Editing a nanobody against a lipid-transfer protein

The starting design is a 120-residue nanobody that sits across a mostly helical face of the non-specific lipid-transfer protein AP10-like, from Myrtoideae. Every structure and effect on binding here is a computed prediction, plausible but unmeasured.

Target: MGSTTSNRQLAAKVLFFLIIMFMSSNPANSITCQDALKVILPCGPFALGTVPPPPSAACCSGAHTLASMADSTEARRTLCQCYKDIPPSVGIKPERVQQIPQYCKVDVTIPTDPHVDCSSIP

Starting design: QVQLVESGGGLVQAGGSLRLSCAASGSISSLLAMGWYRQAPGKQREVVATSYESGSTNYADSVKGRFTISRDNDKNTVDLQMNNLKPEDTADYYCRAIDIDDDGFPTEYWGQGTQVTVSS

The two are predicted to dock like this:
């Protein structure tokens, strides 16, 4: 009962974020940013800095799952662009995103530098 | 828990066709993805095709135009129609699914695999 307003504000921010990422849709023969976001959404609070380290178990499970989805050049480039296209106004902290692979013991296949040229990823 | 059962593998001559099928059962919440991976001897496992709940598909470049993935949401099955098979398609083929529970927790499931052998 007491957290319903906070949950609605979080849900509204997530829906706004999904709409922005959906508008950056990829070609039909590729993973979409919406597909990726559904998997990595539990990392949101950690990436925004609203919770302390370490990332939640759900975030780490999502990171492992996302890494498994990054299994072709097209998928890796698409996921790279999804991250790069996140508006700065959302408040994602790049240093937090860079810590997720270390905390969750995930081999990084997608660059965490938002300035990277995604078309150069092998 | 989600269980994946594959079928349809076997031996086929080059230029032939096979249809693989994978059925998911058990405690399914939201099947975000179902797809096929393969691993040839001495090689890394690679994606063949994935069908996402959104309707998006992903194909490896080496199979585009020859393989078609299709998903039946009523039966929780994914099929892979493999046409114009080549010896390099020889591999163990694995079904993979991603389920996301009501709390948003994603879990990846794998089948036991089915062998496809393409003779020249």
């Amino acid at each position: 009962m007491g957290s319903t307003t906070s949950n609605r504000q979080l849900a509204a921010k997530v829906l706004f974020f999904l709409i922005i990422m959906f508008m950056s849709s990829n070609p039909a023969n590729s993973i979409t940013c919406q597909d990726a976001l559904k998997v990595i959404l539990p990392c949101g609070p950690f990436a925004l800095g609203t919770v302390p380290p370490p990332p939640s178990a759900a975030c780490c499970s999502g990171a492992h799952t996302l890494a498994s989805m990054a299994d072709s050049t097209e998928a890796r480039r698409t996921l790279c662009q999804c991250y790069k296209d996140i508006p700065p106004s959302v408040g994602i902290k790049p240093e937090r995103v860079q810590q997720i692979p270390q905390y969750c013991k995930v081999d990084v296949t997608i660059p965490t530098d938002p300035h990277v040229d995604c078309s150069s990823i092998p | 828990q989600v269980q994946l059962v594959e079928s349809g593998g076997g031996l086929v001559q080059a230029g032939g066709s096979l249809r693989l099928s994978c059925a998911a059962s058990g405690s399914i919440s939201s099947l975000l993805a179902m797809g096929w991976y393969r691993q040839a001897p001495g090689k890394q496992r690679e994606v063949v095709a994935t069908s996402y709940e959104s309707g998006s598909t992903n194909y490896a470049d080496s199979v585009k135009g020859r393989f078609t993935i299709s998903r039946d949401n009523d039966k929780n099955t994914v099929d892979l129609q493999m046409n114009n098979l080549k010896p390099e398609d020889t591999a163990d083929y694995y079904c993979r699914a991603i389920d996301i529970d009501d709390d948003g927790f994603p879990t990846e499931y794998w089948g036991q695999g089915t062998q496809v052998t393409v003779s020249s």

Numbering runs sequentially along each chain, not by an antibody scheme. The binder's CDR2 meets the target around Ser30, Ile31, Asp35 and Lys38, while CDR3 lies along the helix from target Ala57 to Met69. Framework Tyr37 and Val47 reach target Asp71, in the loop beyond. Each trial edits the binder and is compared with the incumbent, the best design so far.

1. Q: Binder Arg96, at the base of CDR3, forms a salt bridge with target Asp71 and a hydrogen bond to the backbone of target Ser68. What does Arg96Gly do?

A: The modelled interface deteriorates sharply, and no reliable pose emerges. Glycine has no side chain to make either contact, and may also loosen the loop's base.

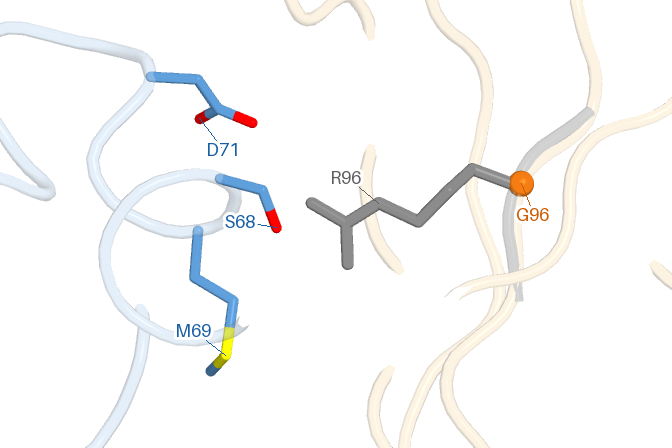
Arg96Gly overlaid on the earlier pose near target Ser68, Met69 and Asp71, with the old side chain gray, the new residue orange and target residues blue. Throughout, dashed lines are the polar contacts of just the one model drawn; the text goes by what most predictions agree on, which may be fewer bonds.

2. Q: Binder Ser54 in CDR2 hydrogen-bonds to target Asp35. What follows from Ser54Ala?

A: It is expected to hurt badly, leaving the binder's placement uncertain. Alanine lacks only the hydroxyl, which suggests that a donor facing this carboxylate matters greatly.

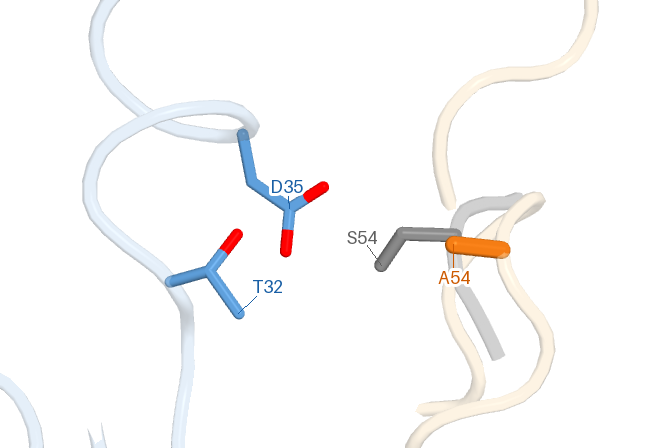
Ser54Ala overlaid on the earlier pose, with target Thr32 and Asp35.

3. Q: Binder Phe105 in CDR3 rests against target Ala57, Ala58 and Ser61. How does Phe105Tyr fare?

A: The modelled interface is about the same. Tyrosine covers the same residues, so the ring probably does the work while the hydroxyl adds little.

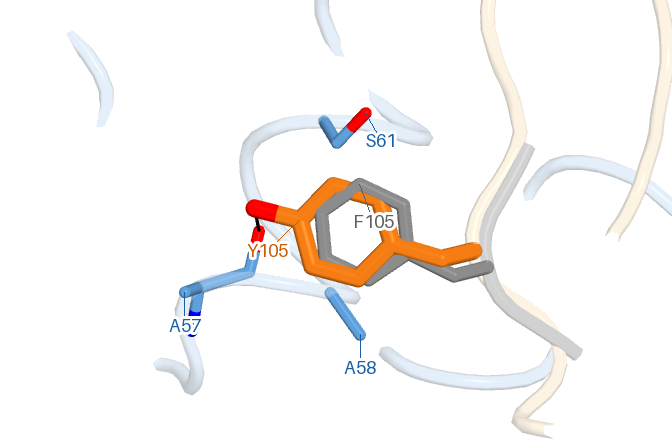
Phe105Tyr beside target Ala57, Ala58 and Ser61.

4. Q: Binder Leu32 in CDR1 only grazes target Asp35, Lys38 and Val39. What about Leu32Met?

A: No real change is predicted. Methionine settles against target Asp35 and Val39, and binder Ile100 also reaches that valine, but the extra contact brings no clear gain. Leu32 stays.

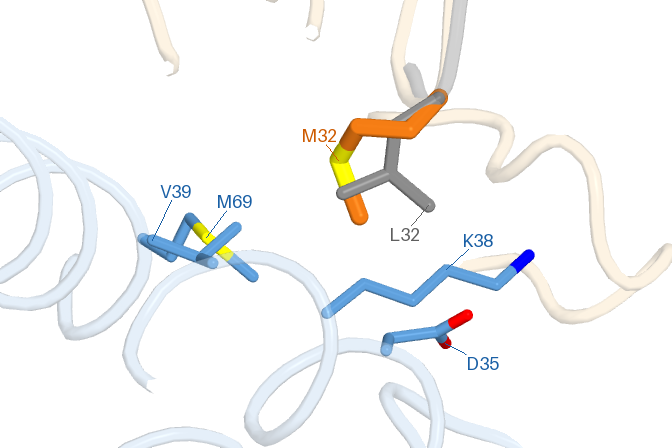
Leu32Met with target Asp35, Lys38, Val39 and Met69.

5. Q: Binder Tyr52 lies against target Ile31, Asp35 and Met69. In the same loop, Ser56 skims target Ala28, Ser30, Thr32 and Asp35, and Tyr59 brushes target Asn29. Binder Arg96 holds target Ser68 and Asp71. What comes of Tyr52Trp + Ser56Asp + Tyr59Val + Arg96Ser?

A: The modelled interface deteriorates severely, with no dependable pose. Losing the arginine fits trial 1, but a bulkier ring or a new acid near target Asp35 could also be responsible.

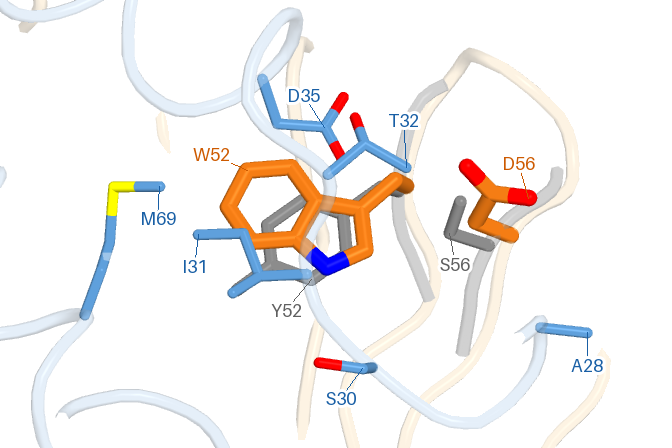
Tyr52Trp and Ser56Asp overlaid on the earlier pose, with target Ala28, Ser30, Ile31, Thr32, Asp35 and Met69.

6. Q: Binder Pro106 in CDR3 nestles against target Val39, Ser61, Gly62 and Thr65, and its backbone hydrogen-bonds to Ser61. What does Pro106Val do?

A: This is expected to hurt greatly, and the binder finds no convincing position. Valine is close to proline in size, but its branched shape may fit poorly so near the helix.

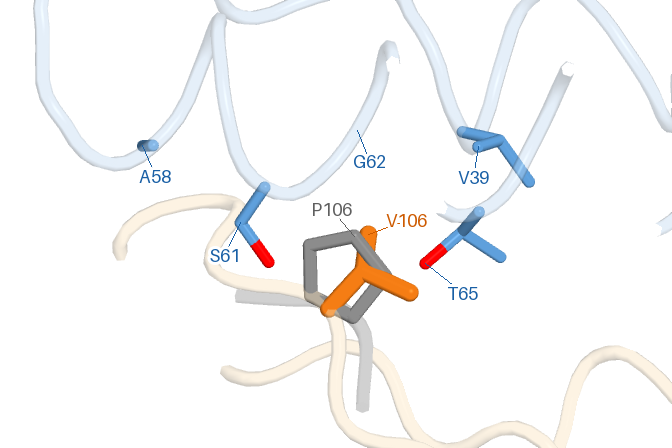
Pro106Val with target Val39, Ala58, Ser61, Gly62 and Thr65.

7. Q: Binder Leu32 lightly touches target Asp35, Lys38 and Val39, binder Ala33 and Asp99 have no steady contact, and binder Glu108 hydrogen-bonds to target Ser68. How does Leu32Phe + Ala33Lys + Asp99Arg + Glu108Val fare?

A: The modelled interface deteriorates drastically and the pose becomes uncertain. Added bulk in CDR1 or the shift toward positive charge might explain it, but no single edit can be blamed.

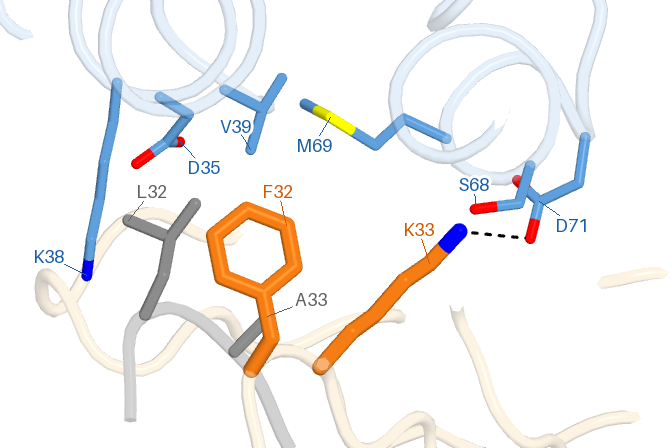
Leu32Phe and Ala33Lys with target Asp35, Lys38, Val39, Ser68, Met69 and Asp71.

8. Q: Binder Pro106 sits against target Val39, Ser61, Gly62 and Thr65. What happens with Pro106Tyr?

A: It is expected to hurt heavily, with no trustworthy pose. An aromatic ring probably needs more room than this spot offers.

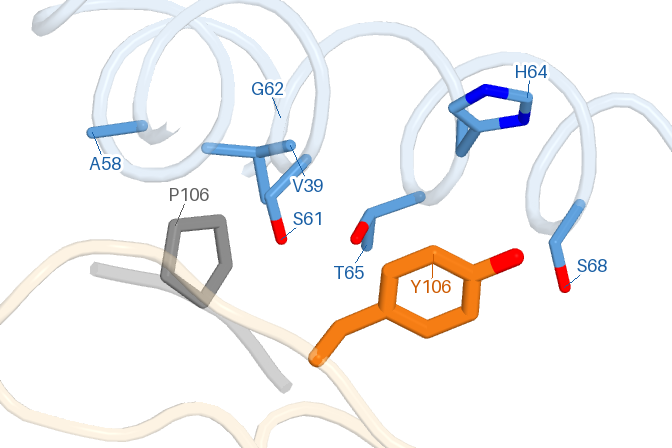
Pro106Tyr with target Val39, Ala58, Ser61, Gly62, His64, Thr65 and Ser68.

9. Q: With the same proline against the same target residues, what does Pro106Met do?

A: Again the modelled interface deteriorates sharply, and no pose is well supported. Methionine is flexible and unbranched, but may simply be too long.

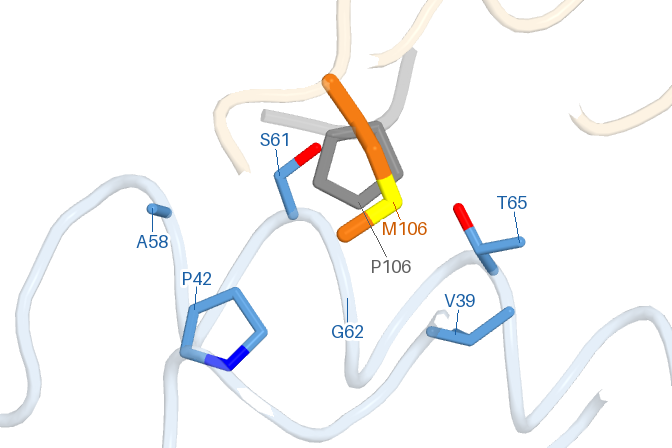
Pro106Met with target Val39, Pro42, Ala58, Ser61, Gly62 and Thr65.

10. Q: Binder Leu32 grazes target Asp35, Lys38 and Val39, and binder Ile98 presses on target Thr65 and Met69. Binder Phe105 covers target Ala57, Ala58 and Ser61, and binder Glu108 bonds to target Ser68. What follows from Leu32Phe + Ile98Arg + Phe105Leu + Glu108Gly?

A: The set is expected to hurt badly, and no reliable placement is found. Putting a charge at a nonpolar contact and removing the aromatic ring are both plausible causes, though neither is isolated.

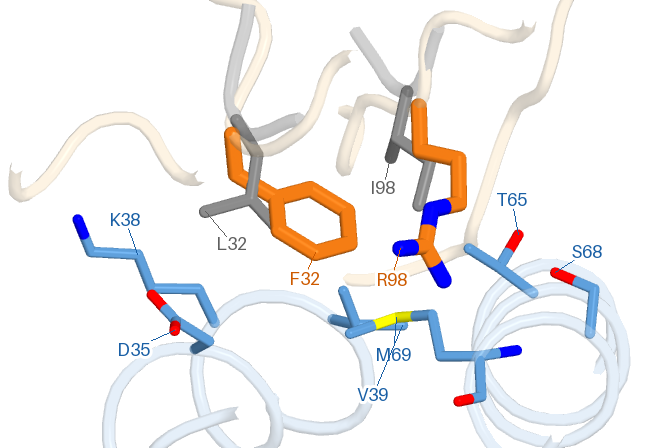
Ile98Arg and Leu32Phe overlaid on the earlier pose, with target Asp35, Lys38, Val39, Thr65, Ser68 and Met69.

11. Q: Binder Pro106 still contacts target Val39, Ser61, Gly62 and Thr65. How does Pro106Ala fare?

A: The modelled interface improves, and this becomes the incumbent. Alanine keeps the backbone hydrogen bond to target Ser61, adds one to target Thr65 and rests against that threonine, while binder Ile100 reaches target Val39. A methyl group probably fits where valine, tyrosine and methionine crowd, and unlike proline, alanine has a backbone NH to donate.

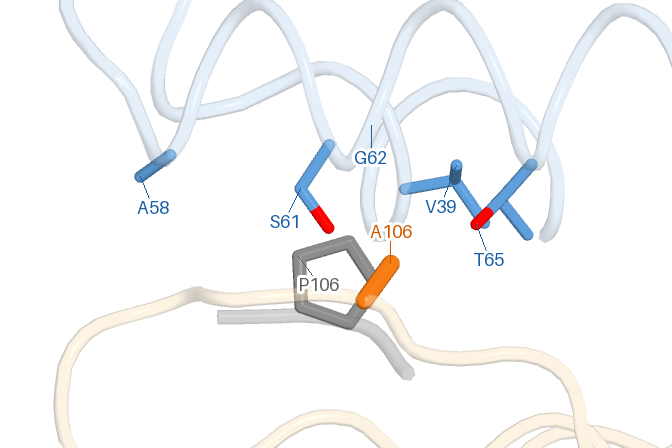
Pro106Ala with target Val39, Ala58, Ser61, Gly62 and Thr65.

12. Q: In this incumbent, binder Ser56 bonds to the backbone of target Ser30, and binder Arg96 only brushes target Ser68, Met69 and Asp71. Binder Phe105 covers target Ala57, Ala58 and Ser61, and binder Ala106 meets target Ser61 and Thr65. What does Ser56Asn + Arg96Tyr + Phe105Trp + Ala106His do?

A: The modelled interface deteriorates severely, with no credible pose. Histidine at 106 fits the pattern of crowding, although the other edits may contribute.

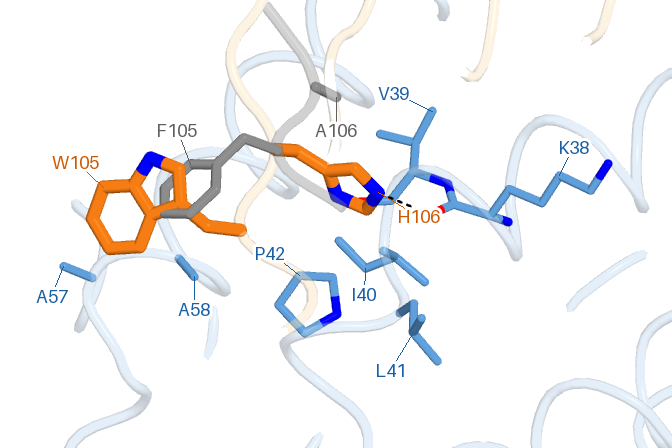
Ala106His and Phe105Trp with target Lys38, Val39, Ile40, Leu41, Pro42, Ala57 and Ala58.

13. Q: Binder Ser29 in CDR1 makes no steady contact with the target. What about Ser29Phe?

A: It is expected to hurt. Phenylalanine makes no steady contact either, so the contacts do not explain the result.

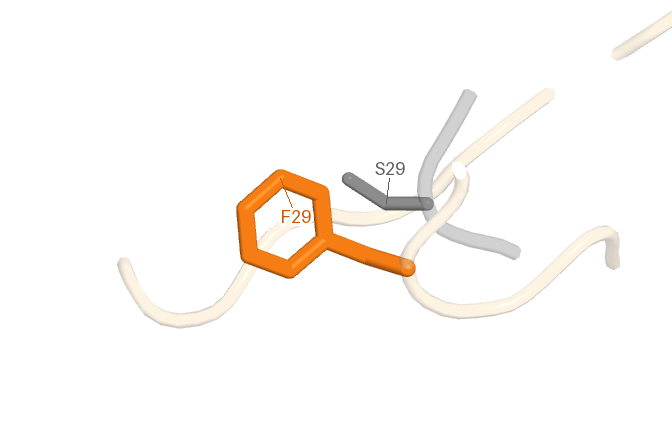
Ser29Phe, with no target residue close enough to be drawn.

14. Q: Binder Glu108 in CDR3 hydrogen-bonds to target Ser68. What comes of Glu108Arg?

A: This is expected to help, and the incumbent now carries Ala106 and Arg108. Arginine lies along target His64 and Thr65 and hydrogen-bonds to Thr65. Binder Asn58 gains a bond to target Asp71, while binder Ala106 loses its backbone bond to Thr65. The long side chain likely suits this helix by offering both packing surface and a donor.

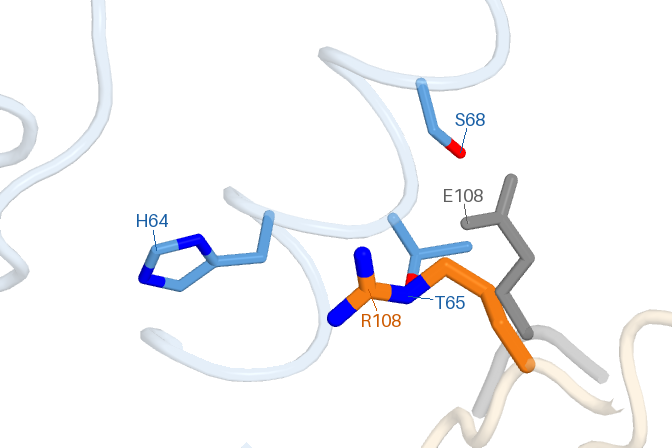
Glu108Arg with target His64, Thr65 and Ser68.

15. Q: Binder Ala33 in CDR1 has no steady target contact. How does Ala33Glu fare?

A: The modelled interface deteriorates. Glutamate just reaches target Met69, and binder Asn58 loses its bond to target Asp71. A charge beside that nonpolar residue is probably unwelcome.

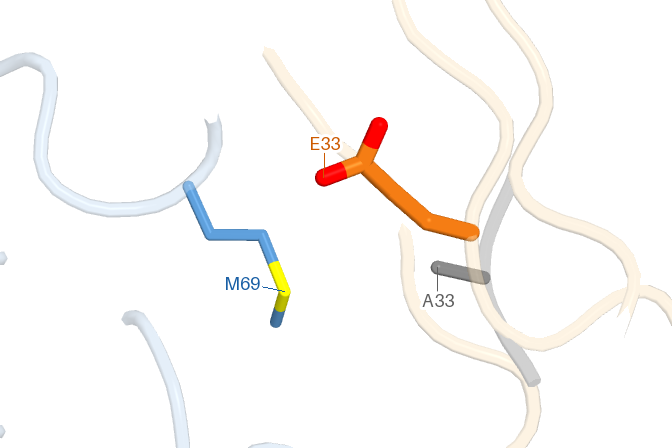
Ala33Glu beside target Met69.

16. Q: Binder Ser56 now bonds to target Asp35, binder Thr57 pairs backbone to backbone with target Ser30, binder Tyr59 has no steady contact, and binder Arg96 bonds to target Ser68. What does Ser56Gly + Thr57Ser + Tyr59Asp + Arg96Glu do?

A: It is expected to hurt greatly. Binder Ser57 keeps the backbone pairing, but Gly56 only skims target Ala28 and Ser30, and Asp59 and Glu96 make no steady contact. Binder Asn58 lets go of target Asp71, and binder Arg108 shifts its packing from target His64 and Thr65 to Ser68. Lost donors and added acids plausibly suit this aspartate-bearing face poorly, but the causes cannot be separated.

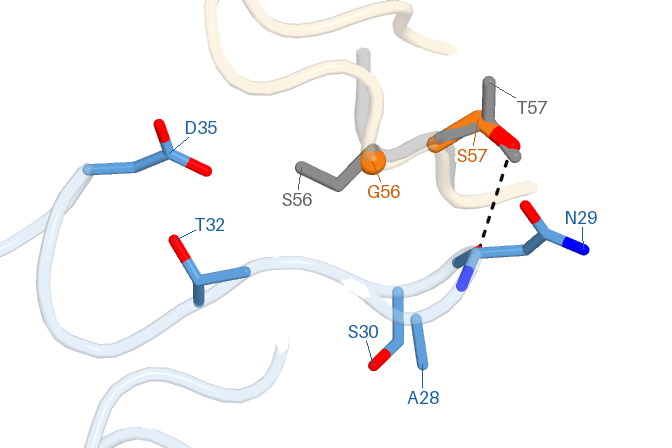
Thr57Ser and Ser56Gly with target Ala28, Asn29, Ser30, Thr32 and Asp35.

17. Q: Binder Thr50 and Asp102 have no steady contact, and binder Thr57 pairs with the backbone of target Ser30. Binder Ala106 bonds through its backbone to target Ser61 and touches target Thr65. What follows from Thr50Asn + Thr57Ile + Asp102Gly + Ala106Pro?

A: The modelled interface improves, and all these edits pass into the incumbent. Binder Asn50 hydrogen-bonds to target Asp71 as binder Tyr37 loses its bond there. Binder Ile57 only grazes target Ser30, Gly102 makes no steady contact, and Ile100 leaves target Val39. The restored proline rests on target Ser61 and keeps the backbone bond. The new amide may be a good partner for Asp71, but no edit can be credited alone, and this does not show that proline beats alanine.

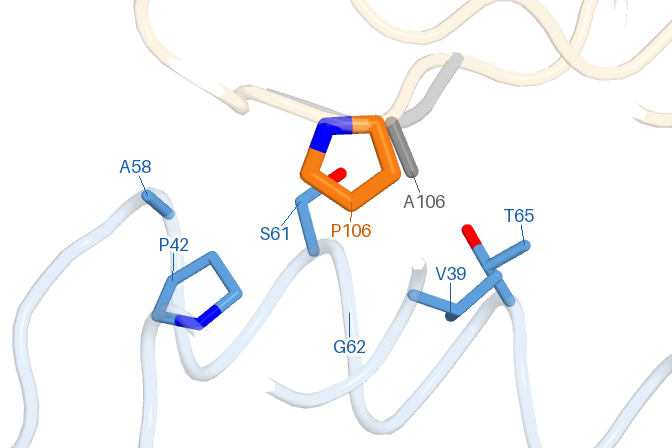
Ala106Pro with target Val39, Pro42, Ala58, Ser61, Gly62 and Thr65.

18. Q: Binder Asn58 in CDR2 hydrogen-bonds to target Asp71. What does Asn58Leu do?

A: The modelled interface holds roughly level, so Asn58 stays. Leucine gives up the bond and leans on target Ser30 and Ile31, perhaps an even trade.

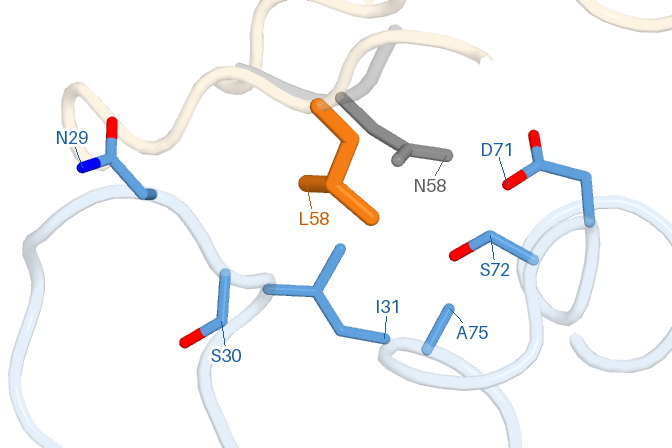
Asn58Leu with target Asn29, Ser30, Ile31, Asp71, Ser72 and Ala75.

The best design is that of trial 17, which differs from the start by Thr50Asn + Thr57Ile + Asp102Gly + Glu108Arg. Its modelled interface is confidently placed and much improved over the starting one.

Final design: QVQLVESGGGLVQAGGSLRLSCAASGSISSLLAMGWYRQAPGKQREVVANSYESGSINYADSVKGRFTISRDNDKNTVDLQMNNLKPEDTADYYCRAIDIDGDGFPTRYWGQGTQVTVSS

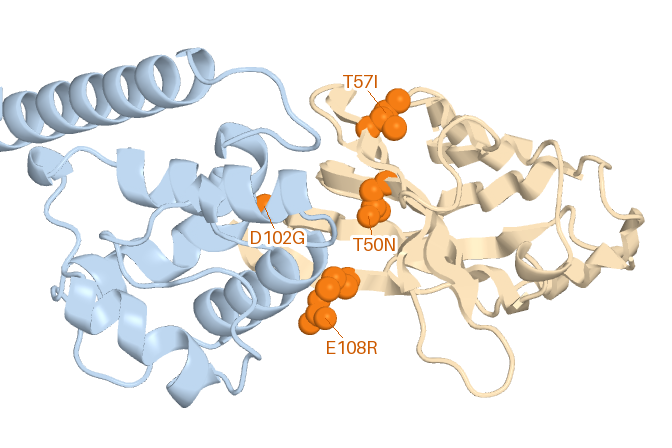
The whole final complex, with the target pale blue, the binder pale orange and side chains that differ from the start as orange spheres.

What does this target want from a binder? The predictions favor hydrogen-bond donors facing its aspartates: binder Ser54 at target Asp35, and binder Asn50 and Asn58 at target Asp71, although leucine serves about as well at 58. Along the target helix they favor Arg108 at His64 and Thr65, and Arg96, which ends up bonded to target Ser68. Every variant lacking Arg96 fares far worse, though only glycine is tried alone.

They also favor an aromatic ring at binder 105, phenylalanine or tyrosine, over target Ala57, Ala58 and Ser61, and a compact alanine or proline at 106, with its backbone bonded to that serine. Binder Tyr52 and Ile98 cover target Met69, Glu53 and Ile100 meet target Lys38, and Val47 rests on target Asp71. These persist throughout, but none is tested alone.

The predictions argue against long, branched or aromatic side chains at binder 106, losing the hydroxyl at 54 or the arginine at 96, glutamate at 33 and phenylalanine at 29.